# Nanobody substitutions at a helical face of AcrR

Target, the HTH-type transcriptional regulator AcrR from Pseudovibrio: MLQGKQKRAQETRQRILVAATNLFNEGNFNAVSTESIAEQANVSKGTLFAHFGDKLGLFAEIGLKELKTCVDSCQEAAKSSPLNGRDLLNQSLMEILEYFENQPEFLRIFIDVAGWEKGIRAENFVNVAISIDTLFQSIVERGQQDKSIRPIDPKLGAVSVRAFMIHVAIGRVCGEYKDTQEQHAEVQKLLSLVL

Starting binder, a 122-residue nanobody (VHH): QLQLVESGGGLVQAGGSLRLSCTASGFKYVAGWFRQGPGKEREFVASIRWASGTTYYADSVKGRFTISRDNAKNTLYLQMNSLKSEDTAVYYCATSPTVVPNGESPEDYAYWGKGTRVTVSS

A model of the two together, with the target as the first chain:
Amino acid sequence: MLQGKQKRAQETRQRILVAATNLFNEGNFNAVSTESIAEQANVSKGTLFAHFGDKLGLFAEIGLKELKTCVDSCQEAAKSSPLNGRDLLNQSLMEILEYFENQPEFLRIFIDVAGWEKGIRAENFVNVAISIDTLFQSIVERGQQDKSIRPIDPKLGAVSVRAFMIHVAIGRVCGEYKDTQEQHAEVQKLLSLVL
Amino acid sequence: QLQLVESGGGLVQAGGSLRLSCTASGFKYVAGWFRQGPGKEREFVASIRWASGTTYYADSVKGRFTISRDNAKNTLYLQMNSLKSEDTAVYYCATSPTVVPNGESPEDYAYWGKGTRVTVSS
């Protein structure tokens, strides 16, 4: 049955994702082999490649899911937060920047997506990027209503936030800041130029 | 291998205060306190998002307990005020190696301390 085959494929895909997530969390991207992932998931390497293409594709999918979870958590926190828009933006940036700091290889992949051809992988990156801009735009609009953010084009505001966020994320990975406090102070200075 | 070490537990009279600490080689994303009373399941007490400092509390402790962290010292704290006999439990600190929403479920955490005992006498 096509439905039964699709259900088994989904269950197999999920086992691979769980195994890979556990192994990447225990080690790092370079230290984890596709053989160890396949063994832990109780699948062949061929089955792993059929589902994800390669180790990079599997890692990217895990990273996109985790980044999306982070973005969704920021959206939920915003709904119940008493913070003004500027402070809420800072809170959200701290969460997303922490993810990139702890996943520098994923940051590299995330930045490089524009160099890839059209496809499912590129579309998934774009969709997460859209989610980030949607979050930032909603917070910018909130800050304009409570007067903590200037009355600018909120779509351009969101793009500016993302641009500065990526800039300081790269700076952190490259060792330009001695600690997280210095990185967060720099992004605030940059944002003050436009918001 | 991440190890979490709790300290600060002890015997205290009802209405009193205690401060728990938890040190680790590195916290990230979310860190939390859970507790387990005699014959009970482990329950959520409080959690904090490591980078932003955003906090979440169980209803039973809101207004009495304060979770905090010191990023530079890799230390998680729980200030417990207005203690009640119902707060008697072994308190555990925990952290997650992955992004999770609020960290209110024990299943969100992969790394756990061994616990520190808090006894509140009436």

## The site

The nanobody sits on a largely helical surface of AcrR. In the binder's CDR1, K28 rests against target N102, while Y29 lies against target E98, Y99 and N102. In CDR2, R49, A51, S52 and T54 meet the target helix carrying Q91, M94, E95 and E98. In CDR3, P97 touches target N25, and V99 nestles against target T69, C70 and Y99. Numbering is sequential along each chain and follows no antibody scheme.

All structures and binding outcomes here are computed, not measured. Each trial is compared with its parent, the best design up to that point.

## CDR2 and CDR1 along the Q91 to N102 helix

Trial 1 makes S52H in CDR2, and the predicted interaction with the target is weakened. Like serine, histidine contacts target Q91, M94 and E95 and hydrogen bonds to E95, so the contacts do not explain the drop. S52 stays.

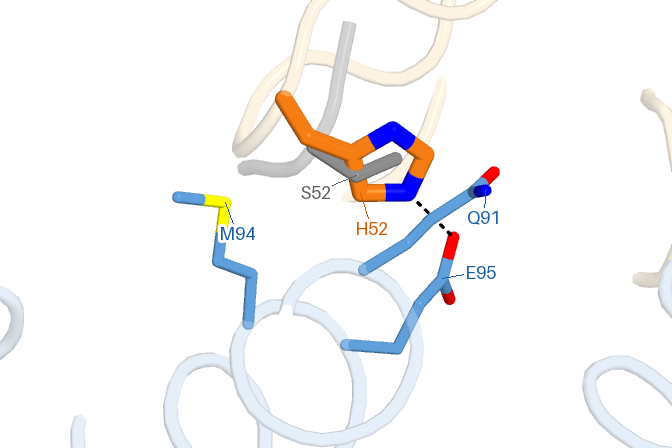
S52H beside target Q91, M94 and E95, with the old side chain in gray, the new one in orange and target residues in blue. Dashes in these pictures mark polar contacts in a single prediction; some don't hold up in repeat predictions, and the text doesn't count them.

Trial 2 combines A51P with Y111R, and the variant's computed affinity seems far lower than the parent's. In the parent, A51 fits against target M94 and E98, while binder Y111, at the end of CDR3, makes no lasting contact. The variant cannot be placed reliably on the target. Proline may distort the CDR2 turn, but the two substitutions cannot be judged separately, and neither is kept.

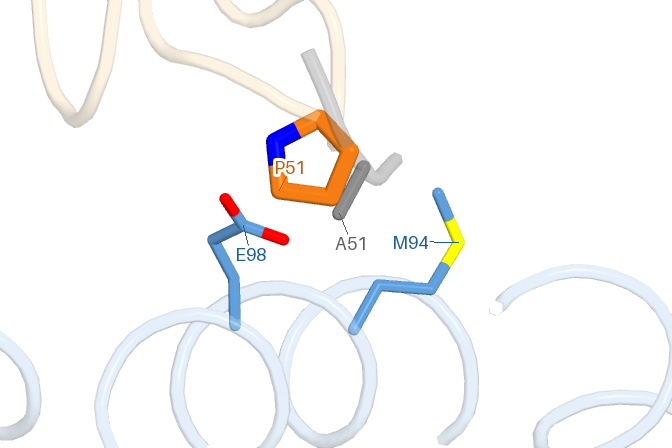
A51P with target M94 and E98.

Trial 3 is R49Q, which is predicted to make the binder stick less tightly. Glutamine still lies against target E95 but, being neutral, cannot form arginine's salt bridge. A backbone hydrogen bond appears between binder P101 and target S73, apparently too little to replace the charge pair. The parent is unchanged.

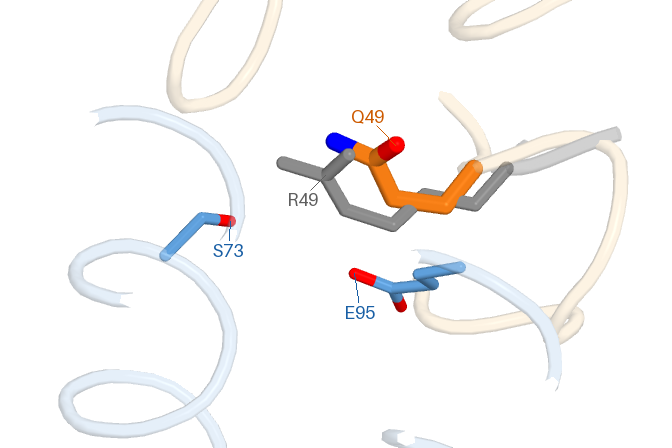
R49Q with target S73 and E95.

Trial 4 pairs Y29F with Y111F and produces much looser modelled binding than the parent. Each substitution removes a hydroxyl group. Binder F29 keeps the backbone hydrogen bond to target E98 and the packing against E98, Y99 and N102, and binder position 111 still has no stable contact. The contacts reveal neither the cause nor the substitution responsible. Both tyrosines stay.

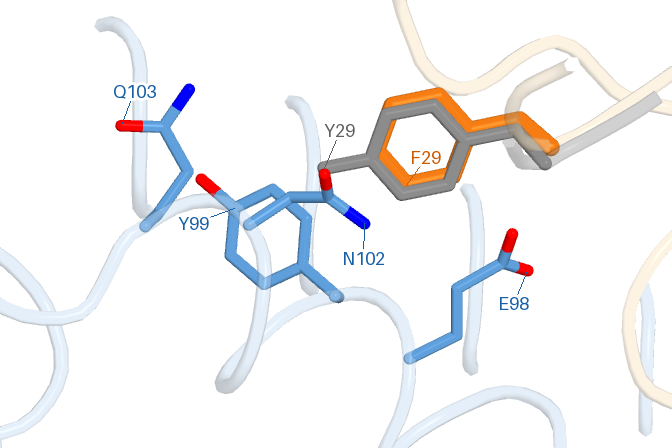
Y29F among target E98, Y99, N102 and Q103.

Trial 5 introduces R49L, and the model suggests that it greatly hinders recognition of the target. No dependable bound arrangement emerges. Leucine is short and nonpolar and cannot reproduce arginine's salt bridge to target E95, which plausibly accounts for the loss. It is discarded.

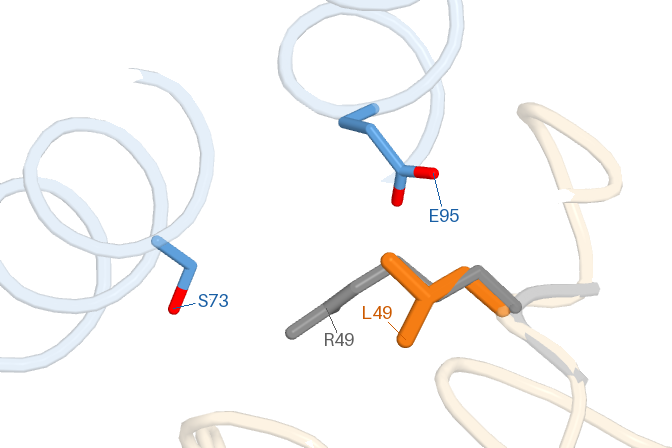
R49L laid onto the parent's pose, with target S73 and E95.

In trial 6, the R49K variant shows improved predicted binding. Lysine preserves the packing and salt bridge with target E95 and adds a hydrogen bond to target S73. Binder T54 also gains a hydrogen bond to target E95, and the backbone of binder P101 gains one to target S73. Lysine seems to suit this spot because it keeps the positive charge while linking two helices. This variant becomes the parent.

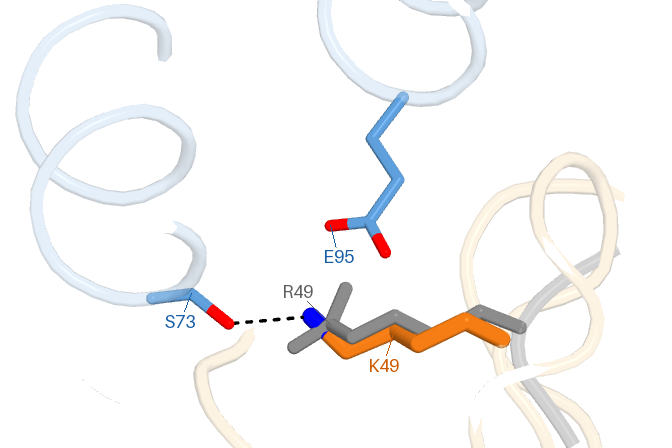
R49K with target S73 and E95.

## Around target E98, E95 and Q91

Trial 7 places Y29R in CDR1, and the modelled interaction is greatly weakened. Arginine forms a salt bridge with target E98 and a hydrogen bond to the backbone of target E95, and it still lies against E98 and Y99. Binder Y56 also gains a hydrogen bond to target S73. However, position 29 loses its backbone hydrogen bond to target E98 and its contact with N102. The new polar contacts seem a poor exchange for the fit of tyrosine, which stays.

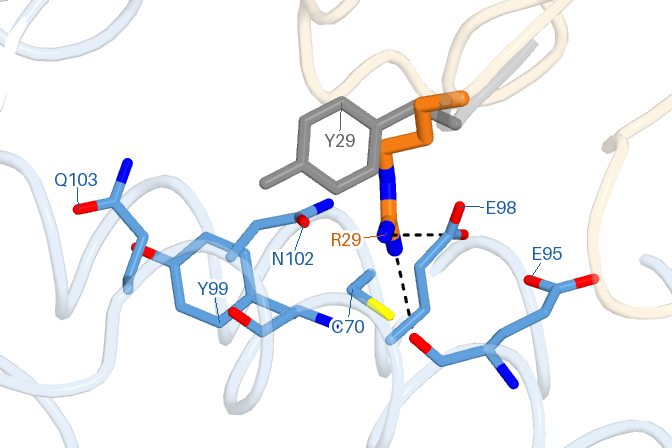
Y29R among target C70, E95, E98, Y99, N102 and Q103.

Trial 8 makes T54H in CDR2, and predicted affinity appears higher than the parent's. Threonine's hydrogen bonds to target Q91 and E95 give way to histidine packing against Q91, and binder S52 picks up contact with target M94. Hydrogen bonds at a surface compete with water, so a ring resting on the helix may be worth more here. The parent now carries R49K and T54H.

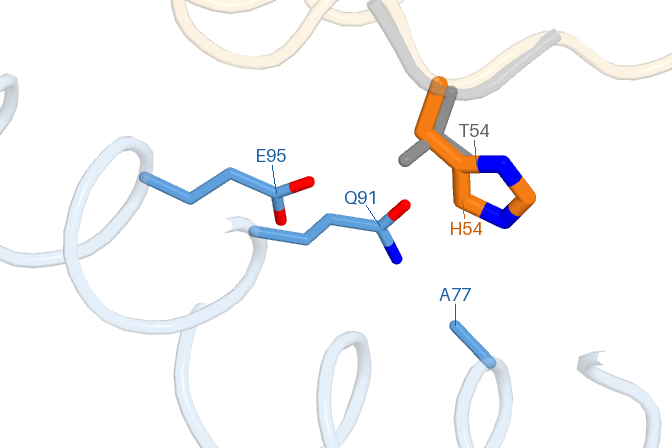
T54H with target A77, Q91 and E95.

Trial 9 is W50N, which is expected to make the binder hold the target less tightly. Tryptophan only grazes target E98, whereas asparagine hydrogen bonds to it. Binder K28 gains contact with target N102, but binder S52 loses contact with target M94. The large ring may support the shape of CDR2 despite touching so little of AcrR. W50 is retained.

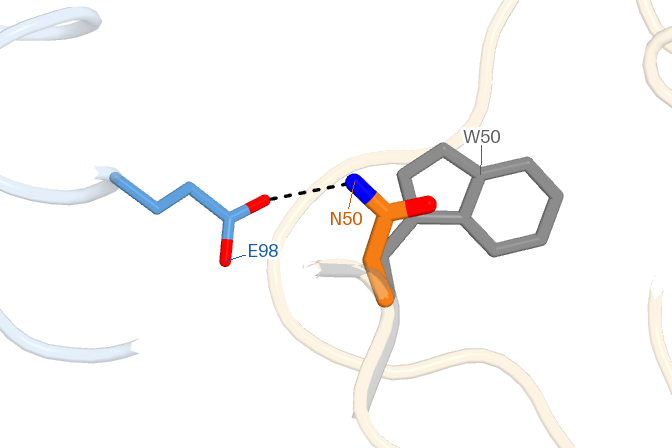
W50N beside target E98.

In trial 10, K49Y produces much looser computed binding than the parent. Tyrosine keeps the hydrogen bond to target S73 and still lies against target E95, but the salt bridge is gone, and binder V99 loses a contact with target E66. Taken with the glutamine and leucine variants, this points to positive charge as the important property at position 49. Lysine stays.

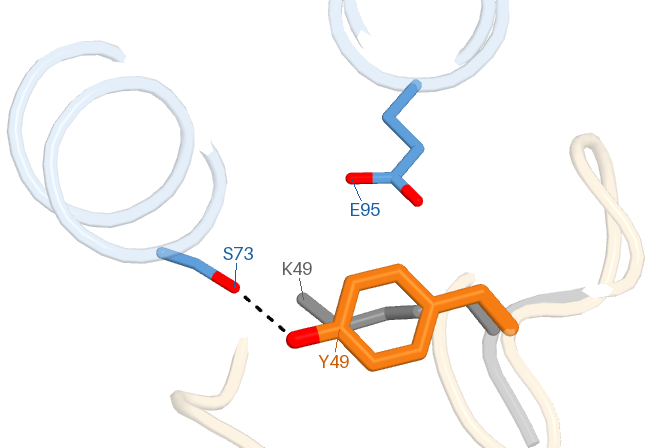
K49Y with target S73 and E95.

Trial 11 combines Y29W and W50G, which the model suggests severely hinder recognition. In the parent, Y29 sits against target E98, Y99 and N102, and W50 brushes E98. The variant has no trustworthy placement. A bulkier ring might crowd position 29, and glycine might loosen CDR2, but their effects are not separated. Both are dropped.

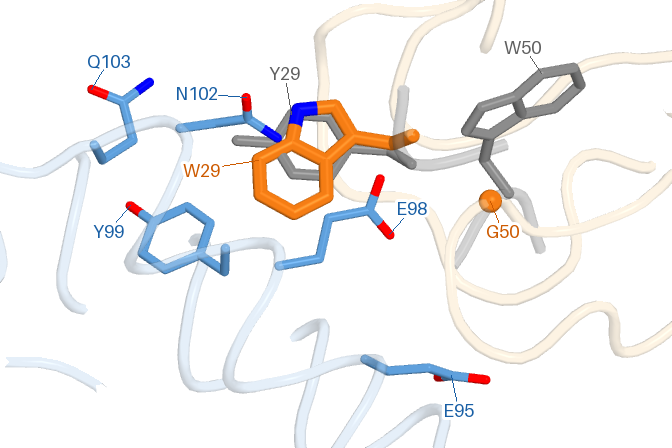
Y29W and W50G with target E95, E98, Y99, N102 and Q103.

## The CDR1 edge and the CDR2 turn

In trial 12, the K28G variant shows sharply reduced predicted binding. In this parent, K28 only skims target E98 and N102, yet with glycine the model finds no convincing complex. Such light contacts do not explain so large an effect. Lysine may contribute charge near an acidic surface, or glycine may leave CDR1 too flexible. K28 stays.

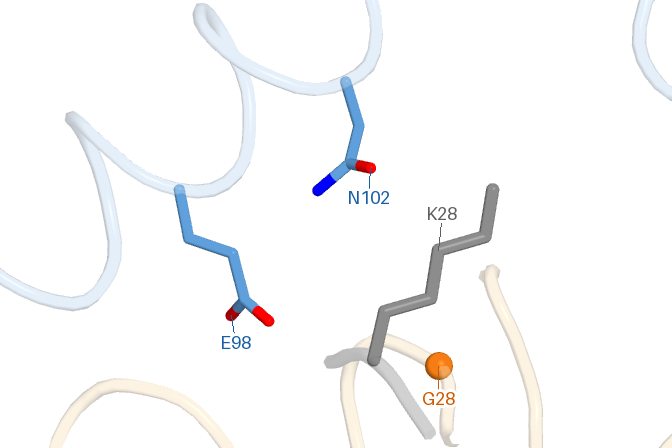
K28G laid onto the parent's pose, with target E98 and N102.

Trial 13 makes S52T, and the computed interaction is greatly weakened. Serine touches target Q91, M94 and E95 and hydrogen bonds to E95, whereas threonine retains only the Q91 contact. The backbone hydrogen bond from binder P101 to target S73 also disappears. Together with S52H, this suggests that extra bulk is unwelcome here, even a single methyl group. Serine is kept.

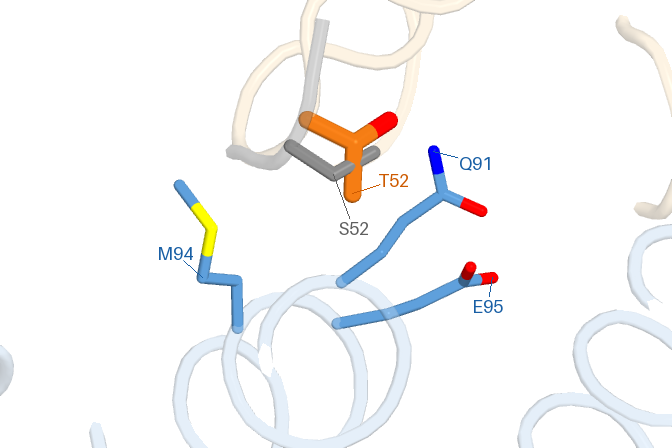
S52T with target Q91, M94 and E95.

Trial 14 pairs A51K with H54N, and modelled affinity seems far below the parent's. Binder K51 still contacts target E98 and reaches target T180 with a hydrogen bond, while binder N54 keeps the contact with target Q91. Binder positions 51 and 52 both lose their packing against target M94. Uncovering this nonpolar side chain may be costly, although neither substitution is tested alone. The parent stands.

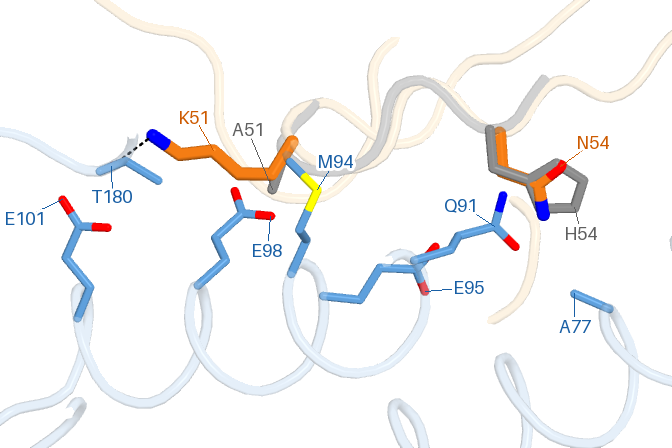
A51K and H54N with target A77, Q91, M94, E95, E98, E101 and T180.

Trial 15 brings together K49H and S52W, which are predicted to make the binder stick far less tightly. Both parent residues engage target E95, and the variant settles into no reliable pose. Histidine is mostly uncharged at neutral pH, and tryptophan is much larger than serine, so either could be responsible. Neither is carried forward.

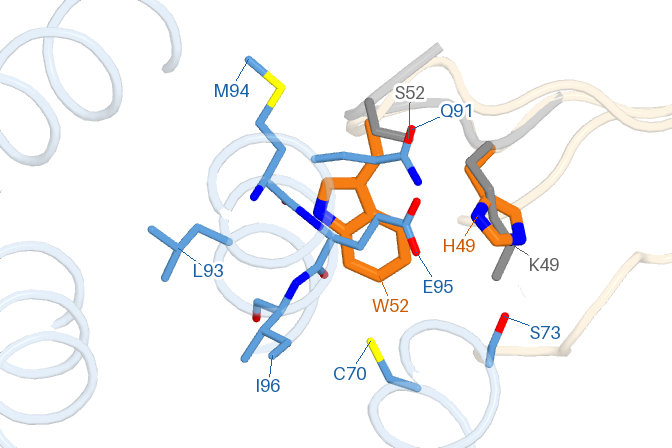
S52W and K49H laid onto the parent's pose, with target C70, S73, Q91, L93, M94, E95 and I96.

In trial 16, K28A with H54T produces much looser predicted binding than the parent. The substitutions remove the lysine near target E98 and N102 and the ring against target Q91, and the complex can no longer be modelled with confidence. This variant differs from the trial 6 design only by K28A, and that design has a defined pose. As with K28G, the lysine therefore seems to matter more than its contacts imply. K28 and H54 stay.

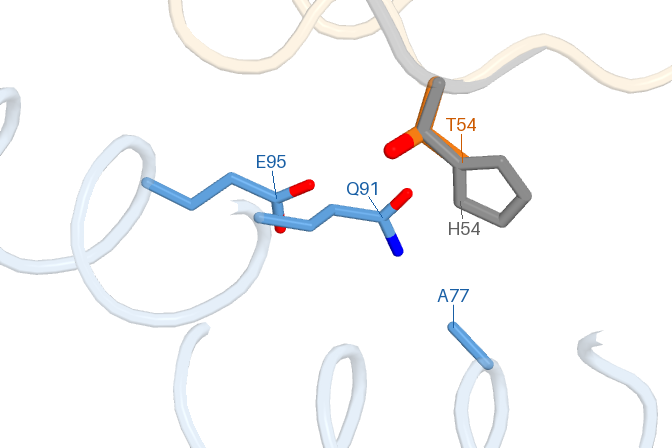
H54T laid onto the parent's pose, with target A77, Q91 and E95.

## CDR3 and the E66 to S80 helix

Trial 17 combines T98N and P101V in CDR3, and the model suggests that they enhance recognition of the target. Binder position 98 exchanges packing against target E66 for a hydrogen bond to target N25. Binder position 101 shifts from target T69 to D72 and E76, keeping its backbone hydrogen bond to S73. Binder Y56 now rests against target E76 and hydrogen bonds to the backbone of A77.

In exchange, binder K49 loses its packing against target E95, though the salt bridge survives, and binder S52 loses its contact with target M94 and its hydrogen bond to E95. Wider coverage around target E76 may outweigh these losses, but neither substitution can be credited alone. Both are kept.

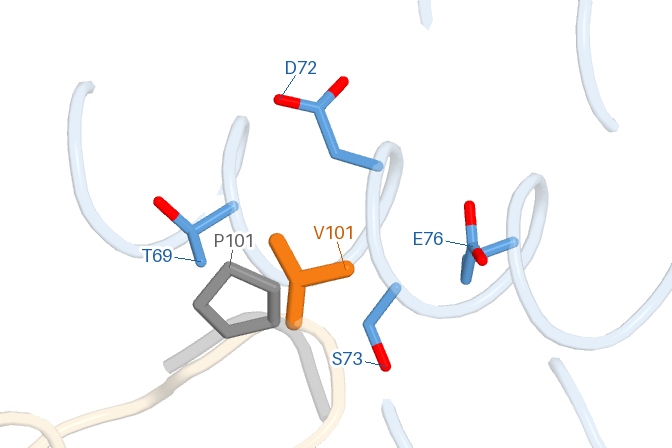
P101V with target T69, D72, S73 and E76.

## The whole interface

The best design comes from trial 17 and carries R49K, T54H, T98N and P101V. Its predicted binding is far better than that of the starting nanobody, and its interface is modelled with confidence.

Final binder: QLQLVESGGGLVQAGGSLRLSCTASGFKYVAGWFRQGPGKEREFVASIKWASGHTYYADSVKGRFTISRDNAKNTLYLQMNSLKSEDTAVYYCATSPNVVVNGESPEDYAYWGKGTRVTVSS

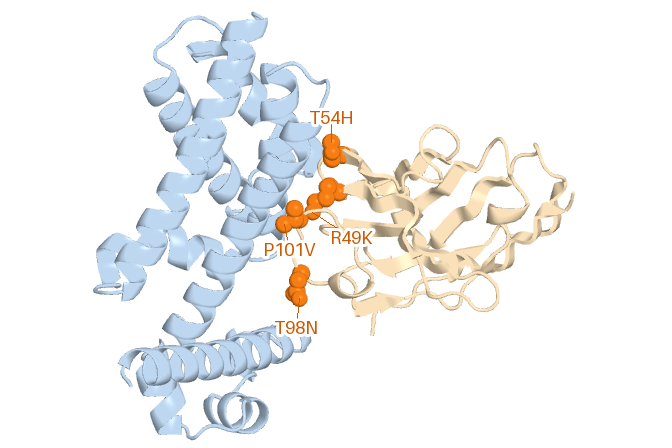
The whole final complex, with the target in pale blue, the binder in pale orange and side chains that differ from the start as orange spheres.

The predictions favor a positive charge at binder position 49, preferably lysine, which reaches both target E95 and S73. They favor tyrosine at 29 against target E98, Y99 and N102, small residues at 51 and 52 along target Q91, M94 and E98, and histidine over threonine at 54. On the neighboring helix, binder V99 covers target T69 and C70 while also touching target Y99, and binder Y56 meets target E76 and A77. Binder N98 and V101 are favored as a pair, offering an amide to target N25 and a compact nonpolar side chain to target D72 and E76.

The predictions disfavor neutral residues at binder position 49, added bulk at 52, arginine at 29, and removal of K28 or W50 merely because they make little contact. An extra hydrogen bond or salt bridge does not by itself improve predicted binding to this surface, and it has to be weighed against the packing it displaces.